The target is a HEAT repeat domain-containing protein from Eubacteriales, possibly a single domain of it: MARIERVVEKIDKLGKKQNLGALVKMKDDPDDEVRVAVALALGQIKTYDSGMQLIPLFRDSAPAVRAAAAESVGLINAKHCEEYVKKLAYADSDPSVRQTAREALDKIRTRVI

The starting design is a 64-residue minibinder: MDFSKFSPKTLRAFETTLEVFKGLNPEEKEAAAANFQEELEANGVSPADAKELLDYLRLAMASL

Computed backbone of the complex, before any changes:
């Protein structure tokens, strides 16, 4: 428990530091709390490459990881992920994932630029 | 089919679902249809009425 909390805090800092390479190395961690943290940290890196790293997480076995990935796509306005997020919004088995993905889809479609 | 027994909210949800289905493969369409049925029933649509609307949804997809 305490060790996981320290790892999650470190991952959040990696996102703030824009360290995509370090986050990618942690994407396949067996602990879904770590994978959730990675998905959220990628949402702090507003680049095309960060969006590409979120795509495998849409198929994660843990619904919390899938929801975090969808949230992060919305935060970075990753339009290249739109079709993947649409599938989560309507075809995912978890209602919370569907709701989060629908909110992210709305953000992607609402252009800031 | 008699759409007058469905609320405007339900019909708007139906139209949104039909639009989204265009981009889904068959397995995804089946999952999305099951999700739509669950959401209809959670909002007070009878199971029989929900099934009827879903049968129409599937026919509409086949004609696209």
């Amino acid at each position: 428990m305490a060790r996981i909390e320290r790892v999650v805090e470190k991952i959040d800092k990696l996102g703030k530091k824009q360290n995509l390479g370090a986050l990618v190395k942690m994407k396949d961690d067996p602990d879904d709390e770590v994978r959730v943290a990675v998905a959220l940290a990628l949402g702090q890196i507003k680049t095309y490459d960060s969006g590409m790293q979120l795509i495998p997480l849409f198929r994660d076995s843990a619904p919390a990881v899938r929801a975090a990935a969808a949230e992060s796509v919305g935060l970075i306005n990753a339009k290249h992920c739109e079709e993947y997020v649409k599938k989560l919004a309507y075809a995912d088995s978890d209602p919370s994932v569907r709701q989060t993905a629908r909110e992210a889809l709305d953000k992607i479609r609402t252009r800031v630029i | 089919m008699d759409f007058s027994k469905f609320s405007p909210k339900t019909l708007r949800a139906f139209e949104t679902t039909l639009e989204v289905f265009k981009g889904l493969n068959p397995e995804e369409k089946e999952a999305a249809a099951a999700n739509f049925q669950e959401e209809l029933e959670a909002n007070g649509v009878s199971p029989a009425d929900a099934k009827e609307l879903l049968d129409y949804l599937r026919l509409a997809m086949a004609s696209l």

The site is a mostly helical patch of the target around Tyr90 and Ala91, with several basic side chains nearby. Binder residues Thr16, Val20 and Ala32 rest against Tyr90, Ala31 meets Ala91, and Leu24 and Glu28 contact Lys87. The binder's Asn35 forms hydrogen bonds across the interface, and its Glu39 pairs with target Arg98 and Arg102.

All structures and binding outcomes described here are computed, not measured. Each design makes one substitution in the parent sequence, meaning the best sequence up to that point.

## Design 1: N35V

Predicted affinity following N35V is lower. Asn35, in binder helix 2, hydrogen-bonds to the backbone of target Tyr90 and Asp92, and to Arg98, which it also lies against. Valine's side chain cannot make these bonds, which probably explains why the variant has no reliable placement on the target.

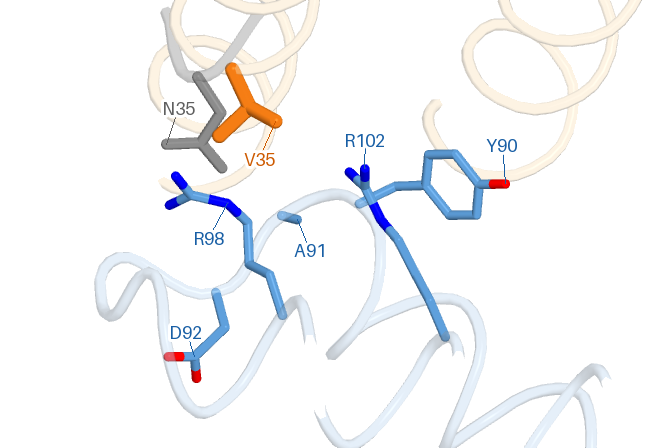
N35V, with the old side chain in gray, the new one in orange, and target Tyr90, Ala91, Asp92, Arg98 and Arg102 in blue. Here and below, any dashes link polar atoms that lie close in one sampled model; the discussion ignores those that don't recur across predictions.

## Design 2: A32G

Introduced into the parent sequence, A32G is predicted to loosen binding. The methyl group of Ala32, in binder helix 2, sits against target Tyr90, and with glycine the bound arrangement is uncertain. Glycine both removes the methyl and tends to destabilize helices, so either effect could be responsible.

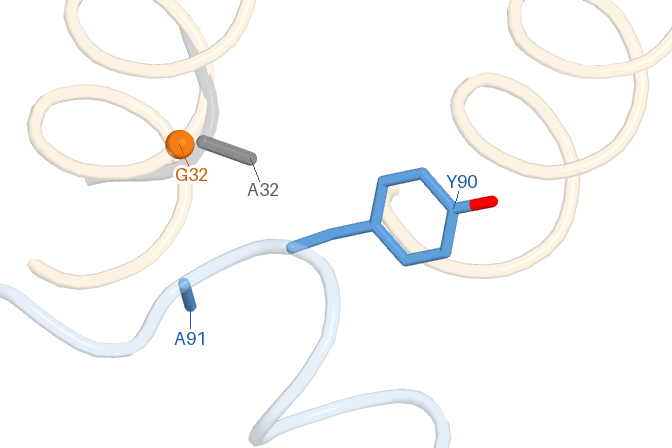
A32G beside target Tyr90 and Ala91.

## Design 3: L24F

Calculations indicate that L24F favors complex formation. Leu24, in the loop between the binder's first two helices, contacts only target Lys87, whereas phenylalanine also reaches Lys86 and Tyr90. The broad ring plausibly covers more of the tyrosine and the hydrocarbon stems of the lysines. L24F joins the parent sequence.

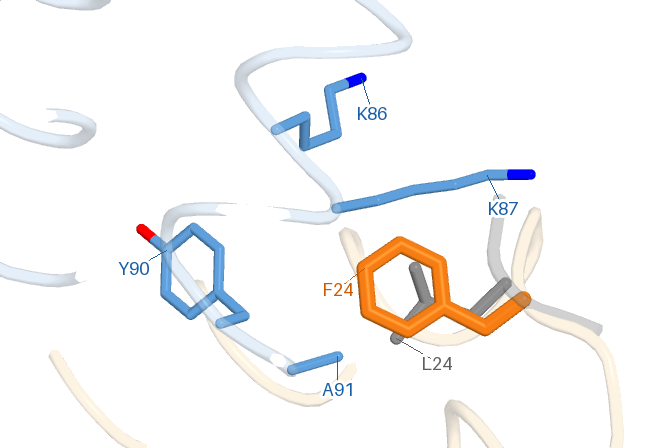
L24F with target Lys86, Lys87, Tyr90 and Ala91.

## Design 4: F24R

Modelled affinity after F24R is much lower. The binder's Phe24 lies against target Lys86, Lys87 and Tyr90, but the arginine variant yields no well-defined complex. It gives up the ring and brings a positive charge toward the lysines, which likely repel it.

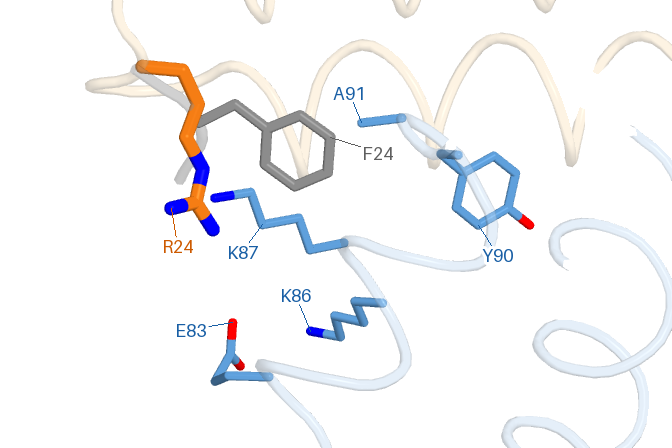
F24R with target Glu83, Lys86, Lys87, Tyr90 and Ala91.

## Design 5: E28K

Placed in the parent sequence, E28K is expected to weaken binding greatly. Glu28, in binder helix 2, lies along target Lys87 and forms a salt bridge with it. Reversing the charge presumably turns attraction into repulsion, and no dependable binding mode emerges.

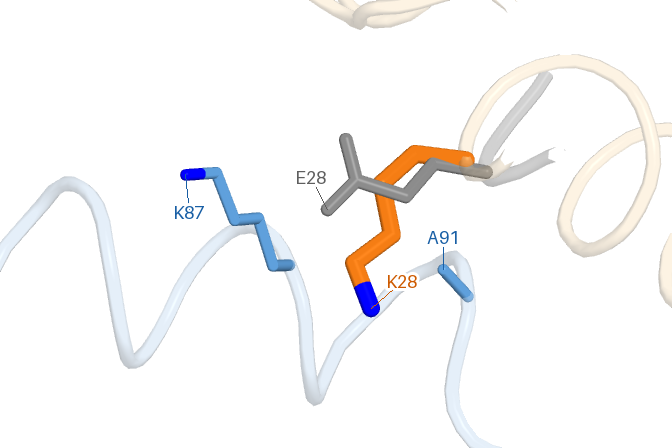
E28K near target Lys87 and Ala91.

## Design 6: L54T

The calculations show L54T strongly favoring complex formation. Position 54 is in binder helix 3, where neither leucine nor the smaller, more polar threonine keeps up any contact with the target. Elsewhere, binder Val20 loses a contact that it makes with target Lys86 in the parent sequence. The contacts do not explain the gain. L54T is carried forward alongside L24F.

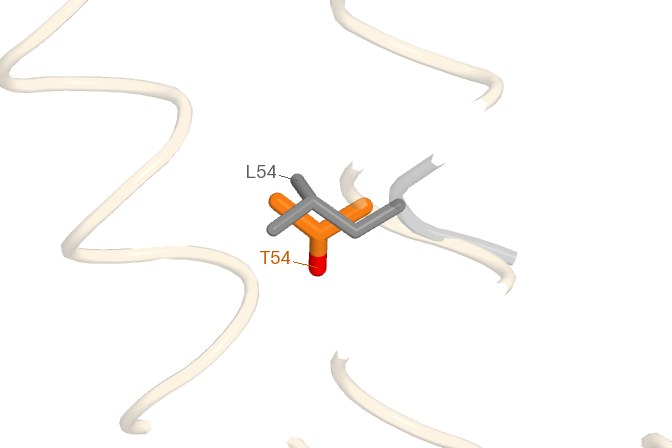
L54T, with no target residue close enough to be drawn.

## Design 7: G23Q

Computed affinity following G23Q drops. Gly23, in binder helix 1, only grazes target Lys87, and glutamine makes similarly marginal contact with target Glu83. The neighboring binder residue, Phe24, loses its packing against Lys86, suggesting that the added side chain disturbs the ring's fit while offering little in return.

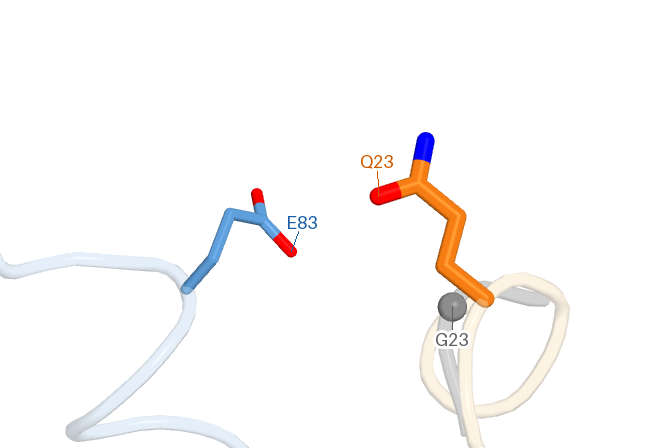
G23Q and target Glu83.

## Design 8: F24Y

Built into the parent sequence, F24Y sharply loosens predicted binding. At this stage the binder's Phe24 nestles among target Lys86, Lys87, Tyr90 and Ala91. Tyrosine adds only a hydroxyl, yet the variant cannot be placed with confidence. The spot may lack either the room or a hydrogen-bond partner for that group.

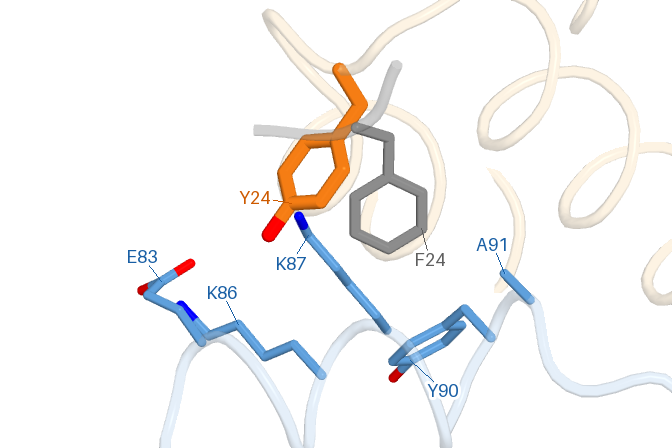
F24Y laid onto the earlier design's pose, with target Glu83, Lys86, Lys87, Tyr90 and Ala91.

## Design 9: N35F

Calculations indicate that N35F strongly disfavors the complex, leaving its geometry unresolved. A phenyl ring cannot reproduce the hydrogen bonds from binder Asn35 to the target backbone and Arg98. Together with N35V, this suggests that nonpolar surface, small or large, is a poor replacement for the amide.

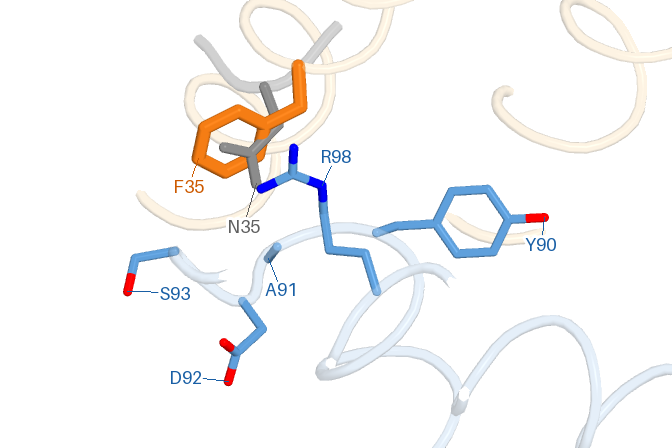
N35F with target Tyr90, Ala91, Asp92, Ser93 and Arg98.

## Design 10: E28L

Predicted affinity with E28L turns out lower. The binder's new leucine still touches target Lys87 and also reaches Ala91, but the salt bridge is gone. In addition, binder Thr16 loses contact with target Tyr90, and binder Phe24 with target Lys86. Nonpolar packing appears to replace only part of what glutamate supplies.

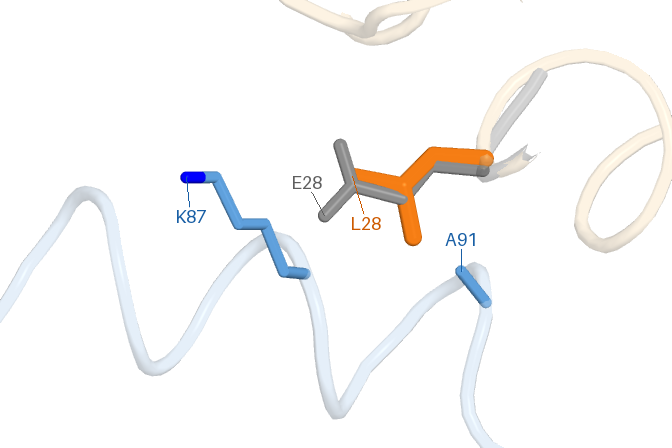
E28L beside target Lys87 and Ala91.

## Design 11: F24D

In the parent sequence, F24D is predicted to weaken binding severely, and no clear docking arrangement remains. An acid might seem suited to target Lys86 and Lys87. However, aspartate is short and costly to strip of water, and it probably cannot replace the ring's packing against those lysines, Tyr90 and Ala91.

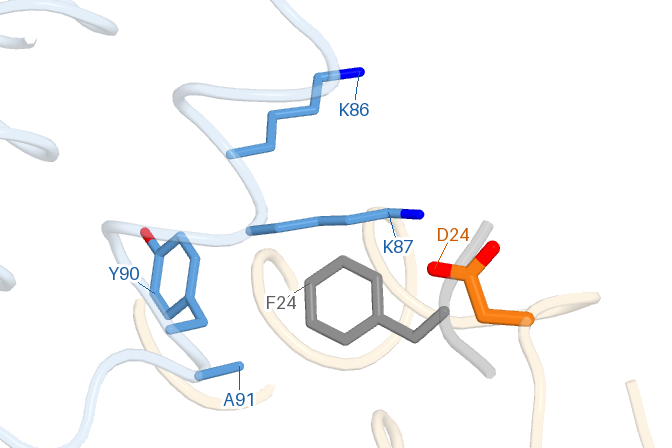
F24D with target Lys86, Lys87, Tyr90 and Ala91.

## Design 12: N35E

By calculation, N35E heavily disfavors complex formation. The binder adopts a different pose, in which Glu35 lies against target Met1, Ala2, Arg3 and Arg6 and forms a salt bridge with Arg6. The hydrogen bonds to target Tyr90, Asp92 and Arg98 are lost. Unlike asparagine, a charged glutamate side chain cannot donate hydrogen bonds, which may make it a poor partner for the backbone at the original site.

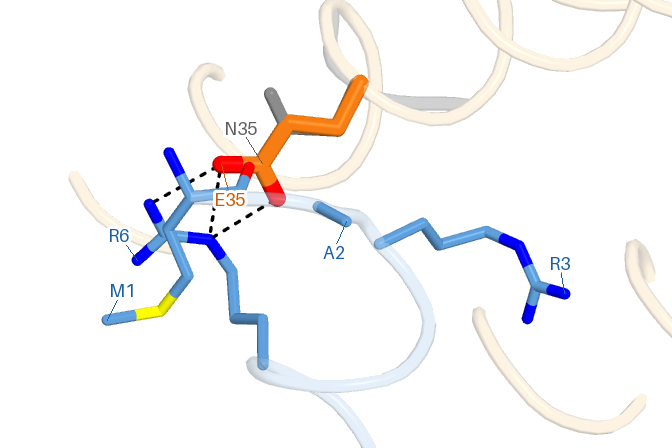
N35E with the old binder laid onto the new pose, near target Met1, Ala2, Arg3 and Arg6.

## Design 13: E28P

Modelled affinity following E28P is far lower, and the binder's position on the target becomes uncertain. Proline removes the salt bridge to target Lys87, as leucine does at a smaller cost. The extra penalty may come from its rigid ring and missing backbone NH, which could distort binder helix 2.

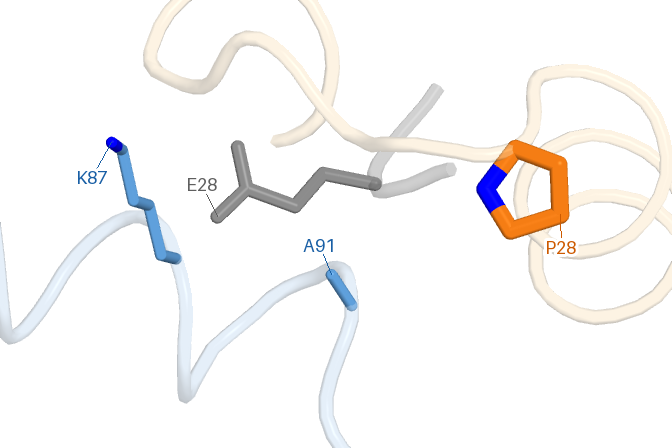
E28P laid onto the earlier design's pose, with target Lys87 and Ala91.

## Design 14: A32R

Engineered into the parent sequence, A32R greatly loosens computed binding. The binder's Ala32 fits against target Tyr90, whereas arginine gives no convincing complex. The long side chain likely crowds the tyrosine, and its charge may be unwelcome on an already basic surface.

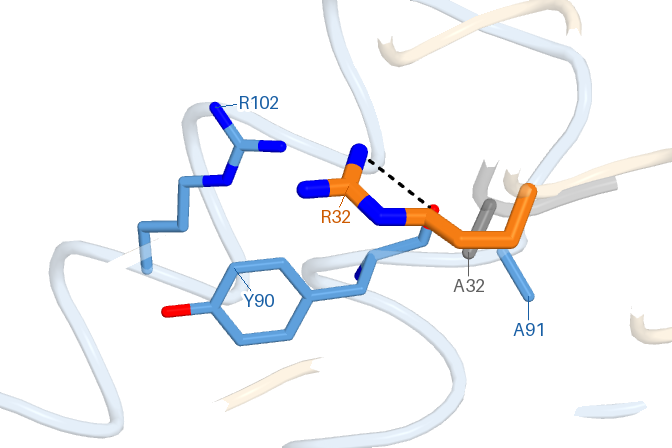
A32R with target Tyr90, Ala91 and Arg102.

## Design 15: F24E

Calculations indicate that F24E strongly disfavors association, with no trustworthy bound structure. Glutamate reaches farther than aspartate, but it too lacks the flat nonpolar face that binder Phe24 presents to target Lys86, Lys87, Tyr90 and Ala91. Since charges of both signs fare badly here, packing seems to matter more than charge pairing.

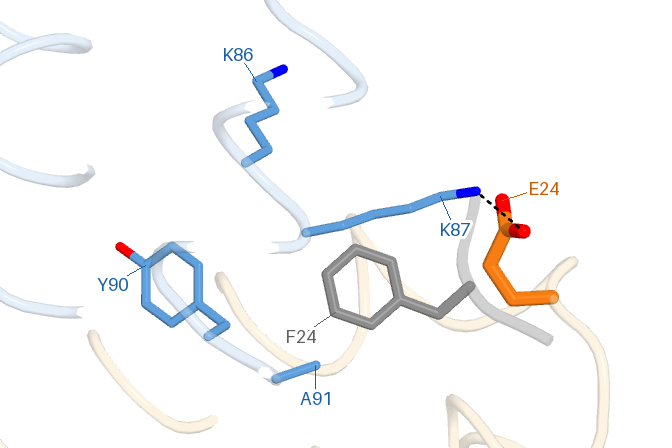
F24E with target Lys86, Lys87, Tyr90 and Ala91.

## Design 16: V20I

Expected affinity after V20I is lower. Val20, in binder helix 1, rests on target Tyr90. Isoleucine, one carbon larger, keeps that contact and adds target Lys86. The contacts do not account for the decline, but they show that touching more of the target need not improve a design.

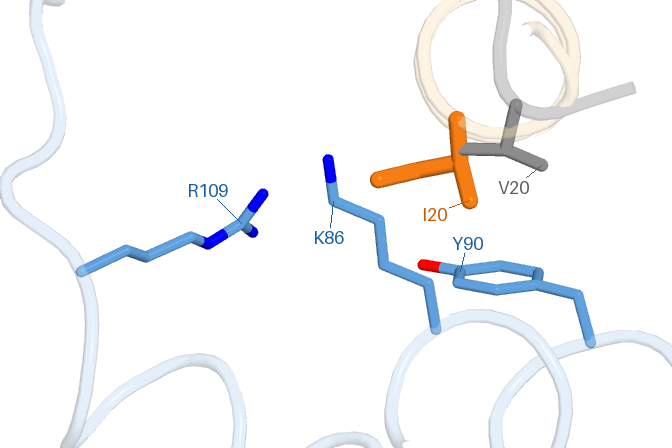
V20I with target Lys86, Tyr90 and Arg109.

## Design 17: F21S

Introduced into the parent sequence, F21S is predicted to tighten binding. Neither phenylalanine nor serine at this position in binder helix 1 touches the target consistently. Nearby, however, binder Thr17 gains contact with target Tyr90, and binder Val20 with target Lys86. Removing the bulky ring may let the helix settle more closely against the site. F21S is kept.

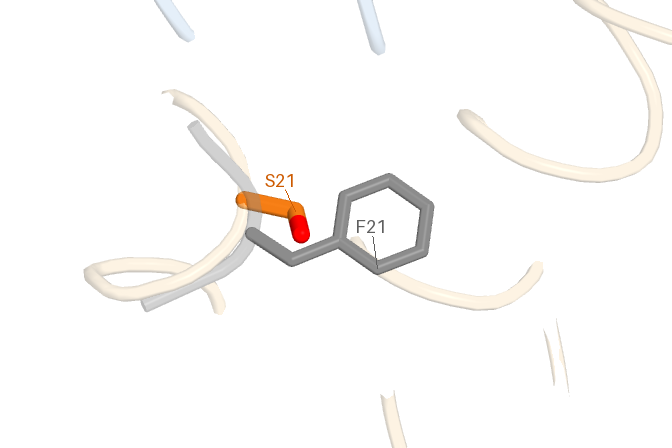
F21S, with no target residue near enough to be shown.

## The resulting design

The best design overall combines L24F, L54T and F21S. It ranks far above the starting design in predicted binding, and its interface is modelled with confidence.

Final sequence: MDFSKFSPKTLRAFETTLEVSKGFNPEEKEAAAANFQEELEANGVSPADAKELTDYLRLAMASL

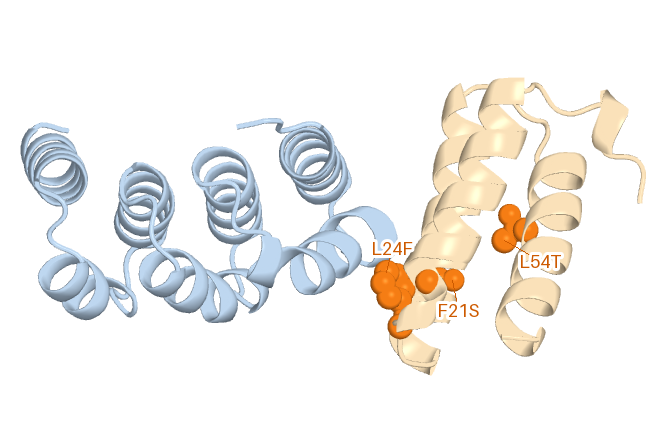
The whole final complex, with the target in pale blue, the binder in pale orange, and the side chains changed by F21S, L24F and L54T as orange spheres.

## What the target wants from a binder

The predictions favor close packing around target Tyr90, supplied by binder Thr16, Thr17, Val20, Phe24 and Ala32, with Ala31 against target Ala91. Phenylalanine is the best residue tried at position 24, where it also covers target Lys86 and Lys87. Alanine is preferred at 32, and valine over isoleucine at 20.

They also favor a matched polar face on binder helix 2. The Asn35 amide bonds to the target backbone and Arg98, while acids meet the target's basic residues: Glu28 with Lys87, Glu38 with Arg98, and Glu39 with Arg98 and Arg102. The roles of positions 16, 17, 31, 38 and 39 rest on modelled contacts alone. Outside the direct interface, Ser21 and Thr54 are favored, presumably through indirect effects.

The predictions argue against a charge or a ring hydroxyl at binder position 24, nonpolar residues or glutamate at 35, glycine or arginine at 32, and glutamine at 23. They also disfavor giving up the acid at 28, especially for lysine or proline.